Student: The target is 1,4-dihydroxy-2-naphthoyl-CoA hydrolase from Cyanophyceae: MAFTRSYPIQFRDTDAAGVLYFANGLALCHAAYEDSLQSAGFDLRDFFSASARLAYPIVHASMDYHRPLHCGDLVRITLHPRRLDAFSFEITYHLALNAEVDAEPESKANRPLAEALTRHTCIETQPRRRHPLPTGMEQWLHRWESPDQGSDQ

The starting design is a 70-residue minibinder: GLEILESPDILLVMERWTDEDGRTKYLFIVYFLKDGRKVTVDISMPWPPAITDNRQILLEMYRVLKPMIQ

The predicted pose of the binder on its target:
Amino acid sequence: MAFTRSYPIQFRDTDAAGVLYFANGLALCHAAYEDSLQSAGFDLRDFFSASARLAYPIVHASMDYHRPLHCGDLVRITLHPRRLDAFSFEITYHLALNAEVDAEPESKANRPLAEALTRHTCIETQPRRRHPLPTGMEQWLHRWESPDQGSDQ
Amino acid sequence: GLEILESPDILLVMERWTDEDGRTKYLFIVYFLKDGRKVTVDISMPWPPAITDNRQILLEMYRVLKPMIQ
Repeated sequence: MAFTRSYPIQFRDTDAAGVLYFANGLALCHAAYEDSLQSAGFDLRDFFSASARLAYPIVHASMDYHRPLHCGDLVRITLHPRRLDAFSFEITYHLALNAEVDAEPESKANRPLAEALTRHTCIETQPRRRHPLPTGMEQWLHRWESPDQGSDQ
Repeated sequence: GLEILESPDILLVMERWTDEDGRTKYLFIVYFLKDGRKVTVDISMPWPPAITDNRQILLEMYRVLKPMIQ
């Protein structure tokens, strides 16, 4: 199923106008990615260790904001990973105000706050070179791909 | 409008354009060029940034994005 979690916009992440500084939206998405790994059973200390054998750095990211995010907003992030090839995966993110999740569909309040995307490649860290996605990451992909992906029961 | 900020490892490109509905869009593209790697980040929004200093924008984007692209 898709991974979903809510995140408060904190003052430290905003500019002088009280709006989320635009680079910080991707940091928030990355926090959701981290939480999705932890929910799938990864130990984040090991996963992001400087001495880890494998790493999954971002090679491309994008974010398209539709409405500004303000300090104190509770933002629901839904993410959906997708395998690209033997080495790589992509995550799409939808950001919405938590209070608006069940609002009427035609209002601008139903439009998401933003969409984002991160693309990752698996590498060995020493020496640095591409490495096929290990089984644990393939299992993480299957766990969060889509609600309909779990209908194989 | 292309605007570029210096550093051998980082390049910021900023654009402003208007869609067919008359709405202005602001695009920020950051290229990280370090250790033989090229990473691109693009961000778009329909309002002007509160920070207008290009060097400050680049430094803030670098600080936030650097940990994610290691």

Where do they meet?

Tutor: The binder's fourth strand pairs with a target strand, making backbone hydrogen bonds to target Ala61, Met63 and Tyr65. Beside it, the binder's helix and a loop cover a largely hydrophobic patch around target Tyr21 and Phe22. All structures and binding effects here are computed rather than measured, so they may be mistaken.

Student: With the start as our reference, what does Arg37Glu do?

Tutor: Binder Arg37, on the fourth strand, lies near target Arg128, another positive charge. Computed binding goes down sharply, so the reference stays. Glu37 finds no lasting contact, and the binder sits differently on the target. Reversing the charge might seem to offer a salt bridge, but none appears, and the local contacts don't explain the shift.

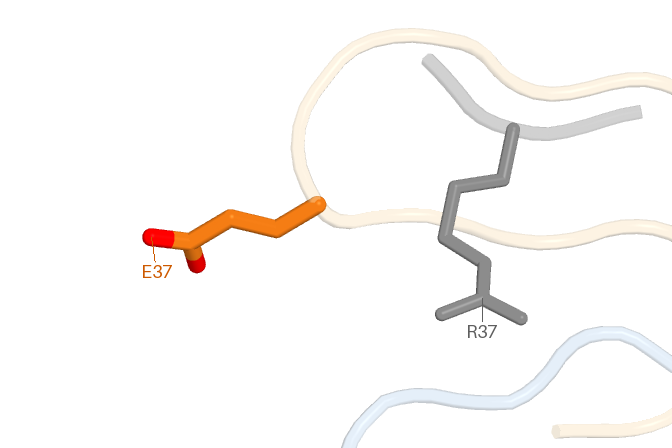
Arg37Glu, with the old binder overlaid on the new pose, the old side chain gray and the new one orange; target residues, blue in close-ups, are too distant to appear here. The close-ups each come from a single predicted structure, whose polar contacts are dashed; a bond that most other predictions lack is treated as absent in the text.

Student: What about Glu60Asp?

Tutor: Glu60, in the binder's helix, rests against target Tyr21. This candidate comes out ahead in the prediction and becomes the reference. Asp60 keeps that packing and adds a hydrogen bond to Tyr21, probably because the shorter side chain places its carboxylate more suitably. Nearby packing shifts too: binder Ile57 gains target Phe22 and binder Met61 gains target Ala23, while some contacts with target Asn24 and Leu26 go.

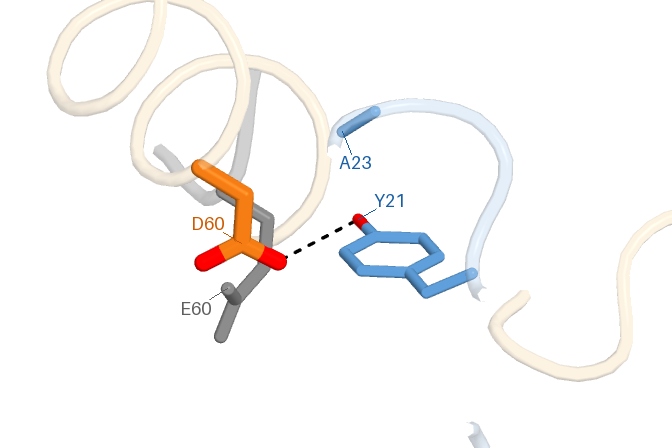
Glu60Asp, with target Tyr21 and Ala23.

Student: How does Phe28Tyr fare?

Tutor: Phe28, on the binder's third strand, lies against target Phe22. Computed binding hardly moves, and Phe28 stays. Tyrosine makes the same contact, suggesting that the ring does the work and the hydroxyl adds little.

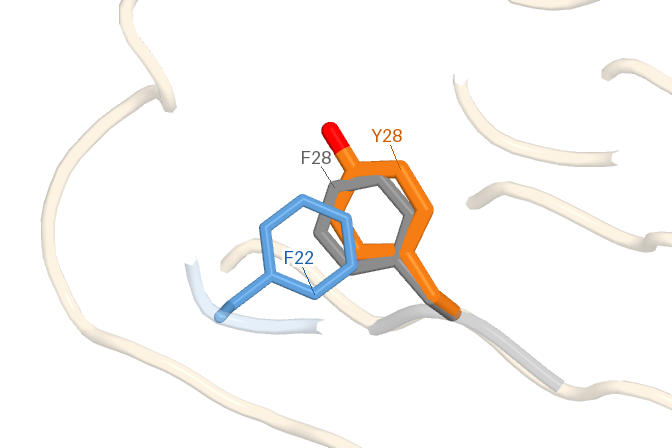
Phe28Tyr beside target Phe22.

Student: And Lys38Arg?

Tutor: Binder Lys38, on the fourth strand, only grazes target Val59. The candidate is level with the reference in the prediction and isn't kept. Arginine has the same charge and the same glancing contact, so the target presumably sees little difference.

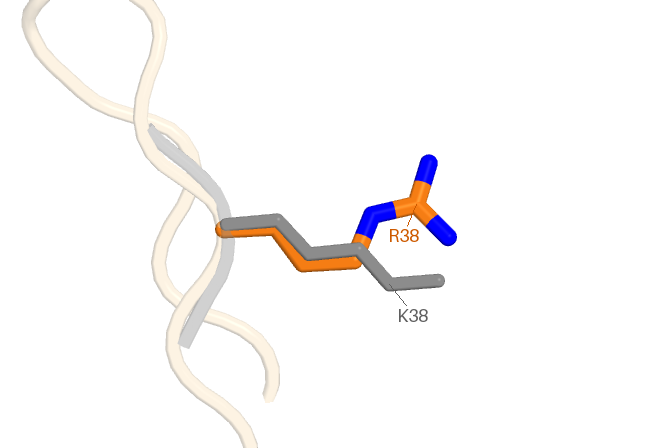
Lys38Arg, with no target residue near enough to draw.

Student: What happens with Thr40Gln?

Tutor: Binder Thr40 joins the strand pairing through backbone hydrogen bonds to target His60 and Ala61, and its side chain also bonds to His60. Computed binding is about unchanged, so threonine remains. Gln40 loses the side-chain bond but keeps the backbone ones, while binder Ile69 picks up target Ile58. The backbone seems to matter most here.

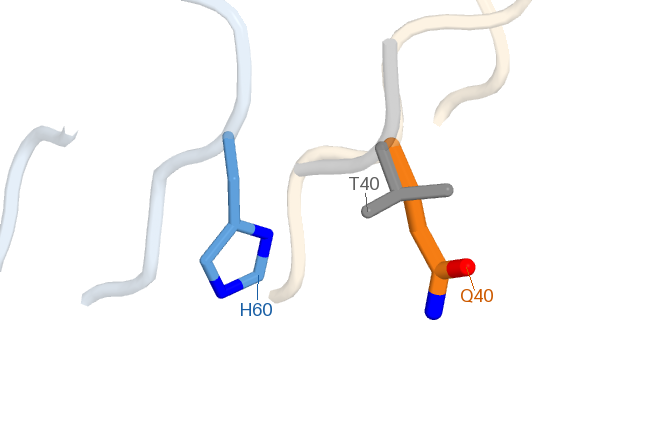
Thr40Gln next to target His60.

Student: What does Ser44Thr do on that same strand?

Tutor: Binder Ser44 pairs with the backbone of target Met63 and Tyr65 and hydrogen-bonds to target Asp64. Neither version comes out clearly ahead in the prediction, and the reference holds. Thr44 preserves the pairing and exchanges the Asp64 bond for packing, while binder Pro46 gains a contact with Tyr65. It looks like an even trade.

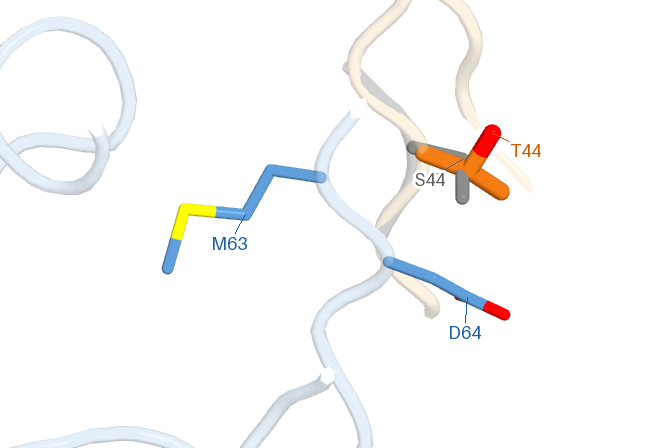
Ser44Thr, with target Met63 and Asp64.

Student: How about Ile51Val?

Tutor: Ile51, in a binder loop, touches target Tyr21. Computed binding holds steady, and the mutation is set aside. Valine is one carbon smaller but still reaches the ring, so that carbon appears dispensable.

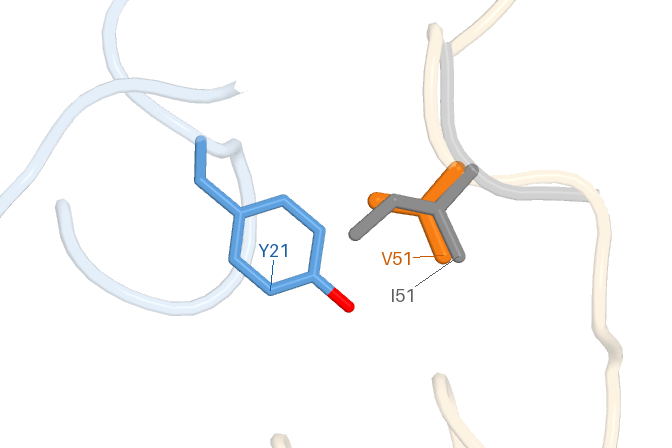
Ile51Val beside target Tyr21.

Student: And Tyr26Phe?

Tutor: Tyr26, on the binder's third strand, has no persistent contact with the target. The candidate comes out far ahead in the prediction, making Glu60Asp+Tyr26Phe the reference. Phe26 now nestles against target Phe22. Elsewhere, binder Arg23 gains a hydrogen bond to the backbone of target Tyr65, binder Pro46 meets that same tyrosine, and binder Ser44 switches from hydrogen bonding to packing with target Asp64. Perhaps the hydroxyl at the tip of the rigid ring fits poorly, and removing it lets the binder settle more snugly.

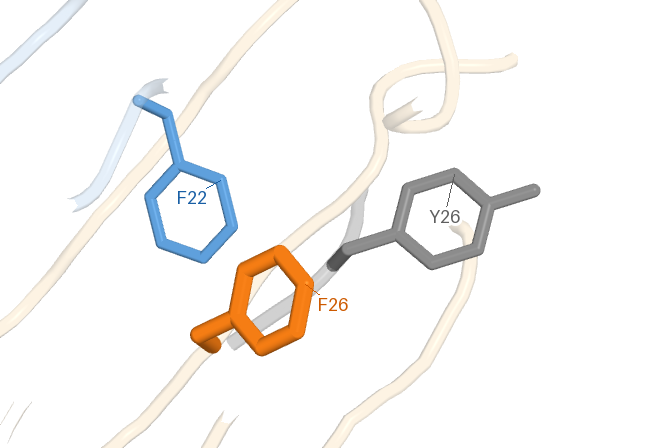
Tyr26Phe with target Phe22, the old binder overlaid on the new pose.

Student: What is the effect of Arg23Asp?

Tutor: In this reference, Arg23 on the binder's third strand forms a salt bridge with target Asp64, besides its bond to target Tyr65. Computed binding goes down a long way, and arginine stays. Asp23 holds neither partner. Binder Phe26 also loses target Phe22, binder Pro46 loses Tyr65, and binder Ser44 returns to hydrogen bonding with Asp64. A plausible cause is repulsion between the new carboxylate and Asp64, unsettling the neighboring interface.

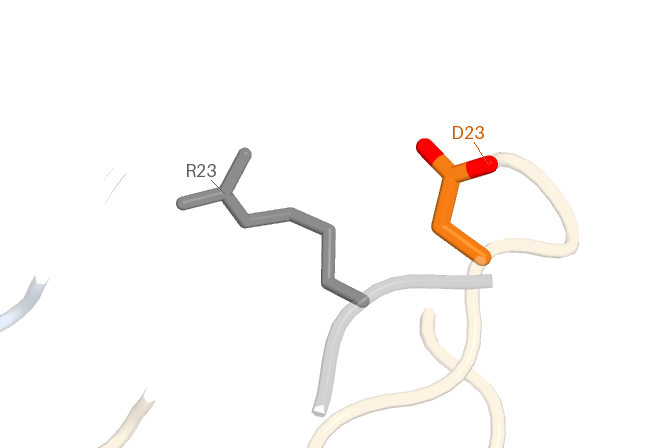
Arg23Asp, with the old binder overlaid on the new pose and no target residue within drawing range.

Student: What about Trp47Phe?

Tutor: Trp47 reaches from a binder loop to target Val19, Tyr65, Arg67 and Pro68. The prediction is roughly a tie, leaving the reference in place. The smaller Phe47 keeps none of those contacts consistently. The contacts don't explain why that costs so little, a reminder that touching many residues need not make a side chain essential.

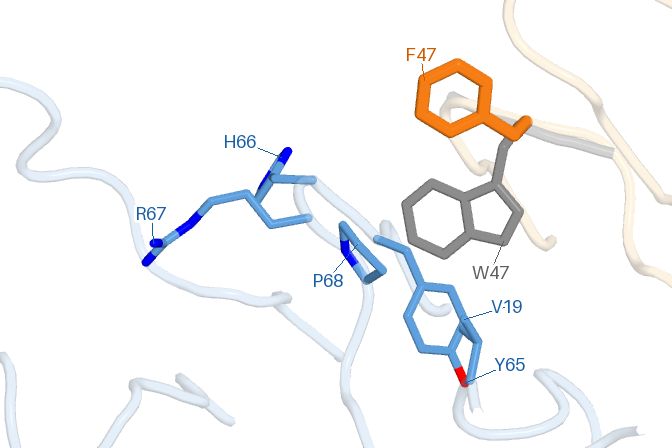
Trp47Phe, with target Val19, Tyr65, His66, Arg67 and Pro68.

Student: And next door, Pro46Lys?

Tutor: Binder Pro46, just past the fourth strand, leans on target Tyr65 and His66. Computed binding stays about where it is, and proline is retained. Lys46 still touches His66 and makes a backbone hydrogen bond with Tyr65, while binder Trp47 also reaches His66. Unlike proline, lysine has a backbone NH to donate, but greater loop flexibility may offset the new bond.

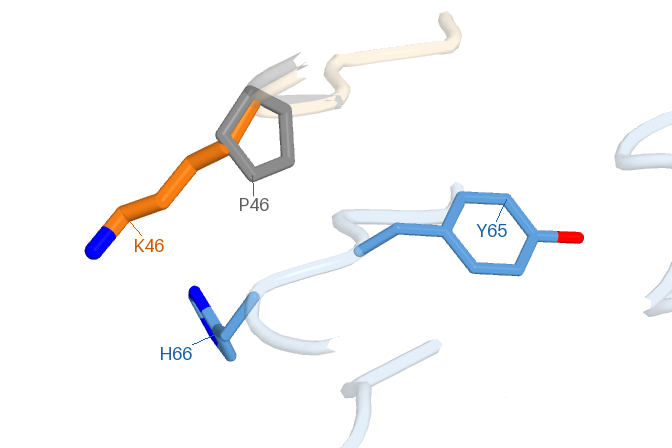
Pro46Lys alongside target Tyr65 and His66.

Student: How does Met45Ile compare?

Tutor: Met45 ends the binder's fourth strand and contacts target Phe22 and Tyr65. The candidate draws level in the prediction and isn't carried forward. Isoleucine meets both rings too, so a branched hydrophobic side chain apparently serves as well as a flexible one.

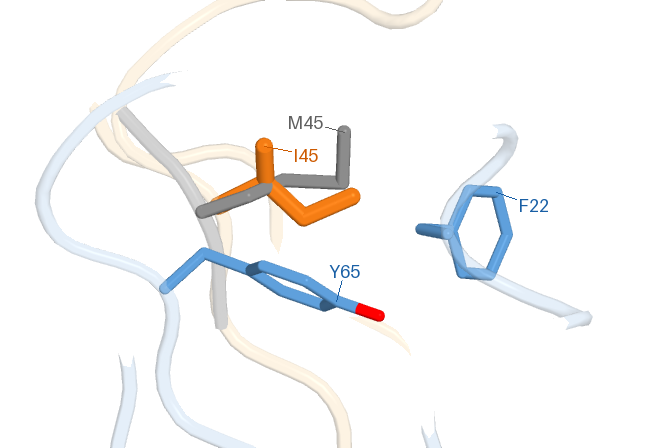
Met45Ile, with target Phe22 and Tyr65.

Student: What does Phe26Glu do?

Tutor: Binder Phe26 sits against target Phe22. Computed binding shows no real change, so phenylalanine stays. Glu26 still contacts Phe22, perhaps through its methylene groups, although the binder's loop loses some packing with target Asp15, Val19 and Tyr65. An aromatic ring thus seems unnecessary here. The earlier gain may owe more to removing tyrosine's particular shape than to making the position hydrophobic.

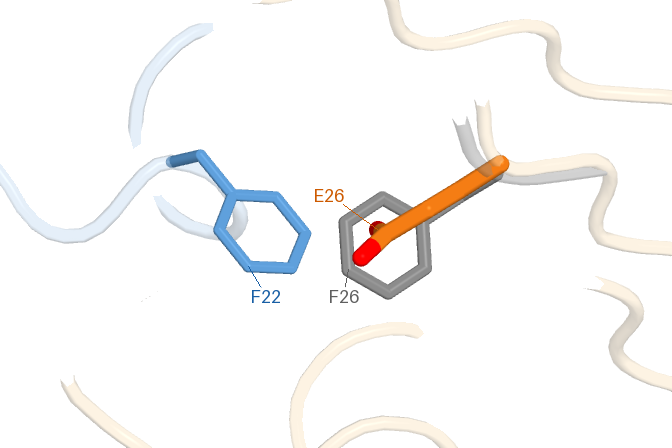
Phe26Glu beside target Phe22.

Student: How about Arg23Leu?

Tutor: Binder Arg23 has its salt bridge to target Asp64 and its hydrogen bond to target Tyr65. This candidate comes out about even in the prediction, and the reference stands. Leu23 makes no stable target contact, so those bonds appear expendable. That suggests aspartate's penalty comes from what it introduces, probably negative charge near Asp64, more than from the loss of arginine.

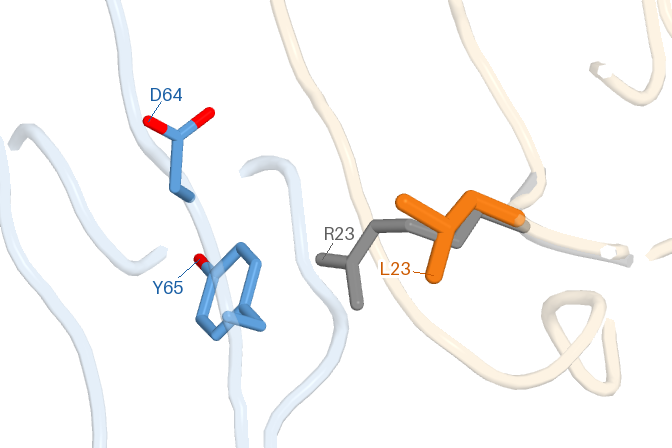
Arg23Leu, with target Asp64 and Tyr65.

Student: And Met45Leu?

Tutor: Binder Met45 lies against the rings of target Phe22 and Tyr65. Computed binding is much the same, and methionine remains. Leucine keeps both contacts, though binder Ile43 loses its own with Tyr65. Together with isoleucine, this points to a position that accepts several hydrophobic shapes.

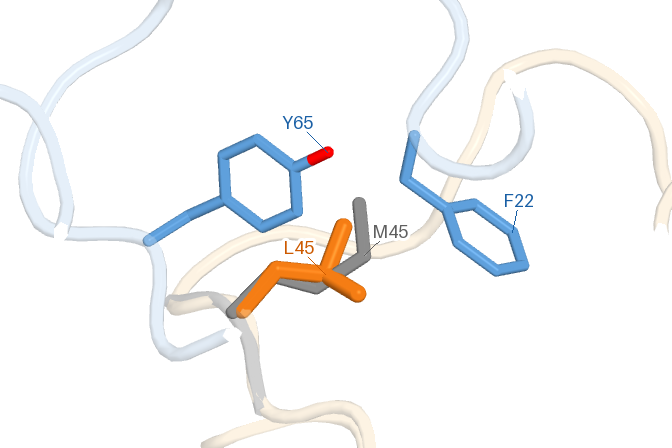
Met45Leu near target Phe22 and Tyr65.

Student: What happens with Glu6Val?

Tutor: Glu6, on the binder's first strand, has no regular partner on the target. The prediction barely separates the candidate from the reference, which stays. Val6 has no partner either, so the position probably lies outside the interface.

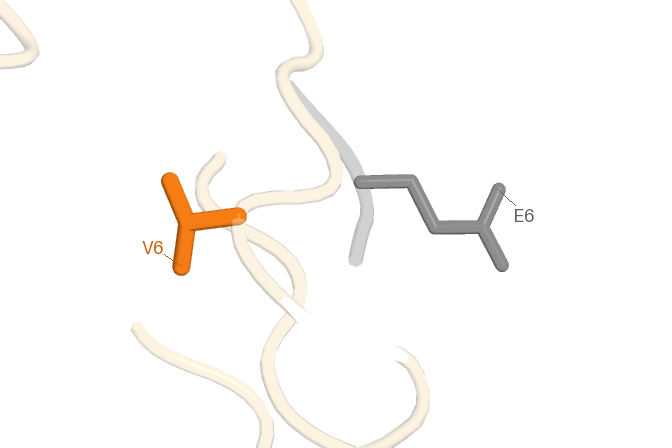
Glu6Val, with the old binder overlaid on the new pose and no target residue close enough to show.

Student: Which design is best overall?

Tutor: Glu60Asp+Tyr26Phe, which comes out far ahead of the start in the prediction: GLEILESPDILLVMERWTDEDGRTKFLFIVYFLKDGRKVTVDISMPWPPAITDNRQILLDMYRVLKPMIQ

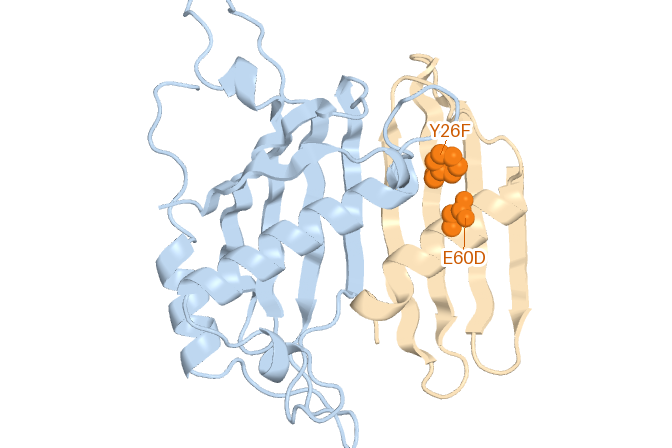
The whole final complex, with the target pale blue, the binder pale orange and the changed side chains, Phe26 and Asp60, as orange spheres.

Student: So what does this target want from a binder?

Tutor: The predictions favor a paired strand with hydrophobic packing beside it. Binder positions 40, 42 and 44 bond to the target backbone from Val59 to Tyr65, with some freedom of side chain at 40 and 44. Target Phe22 is surrounded by binder Phe26, Phe28, Ile43, Met45, Pro49, Ile57 and Met61. Phenylalanine or tyrosine serves at 28, and methionine, isoleucine or leucine at 45, while 26 does well with phenylalanine and tolerates glutamate. The others in that cluster are untested.

At target Tyr21, the predictions favor a short, hydrogen-bonding aspartate at binder position 60, with isoleucine or valine at 51. On the binder, they argue against tyrosine at 26, glutamate at 37, and aspartate at 23, where arginine or neutral leucine better suits the neighborhood of target Asp64.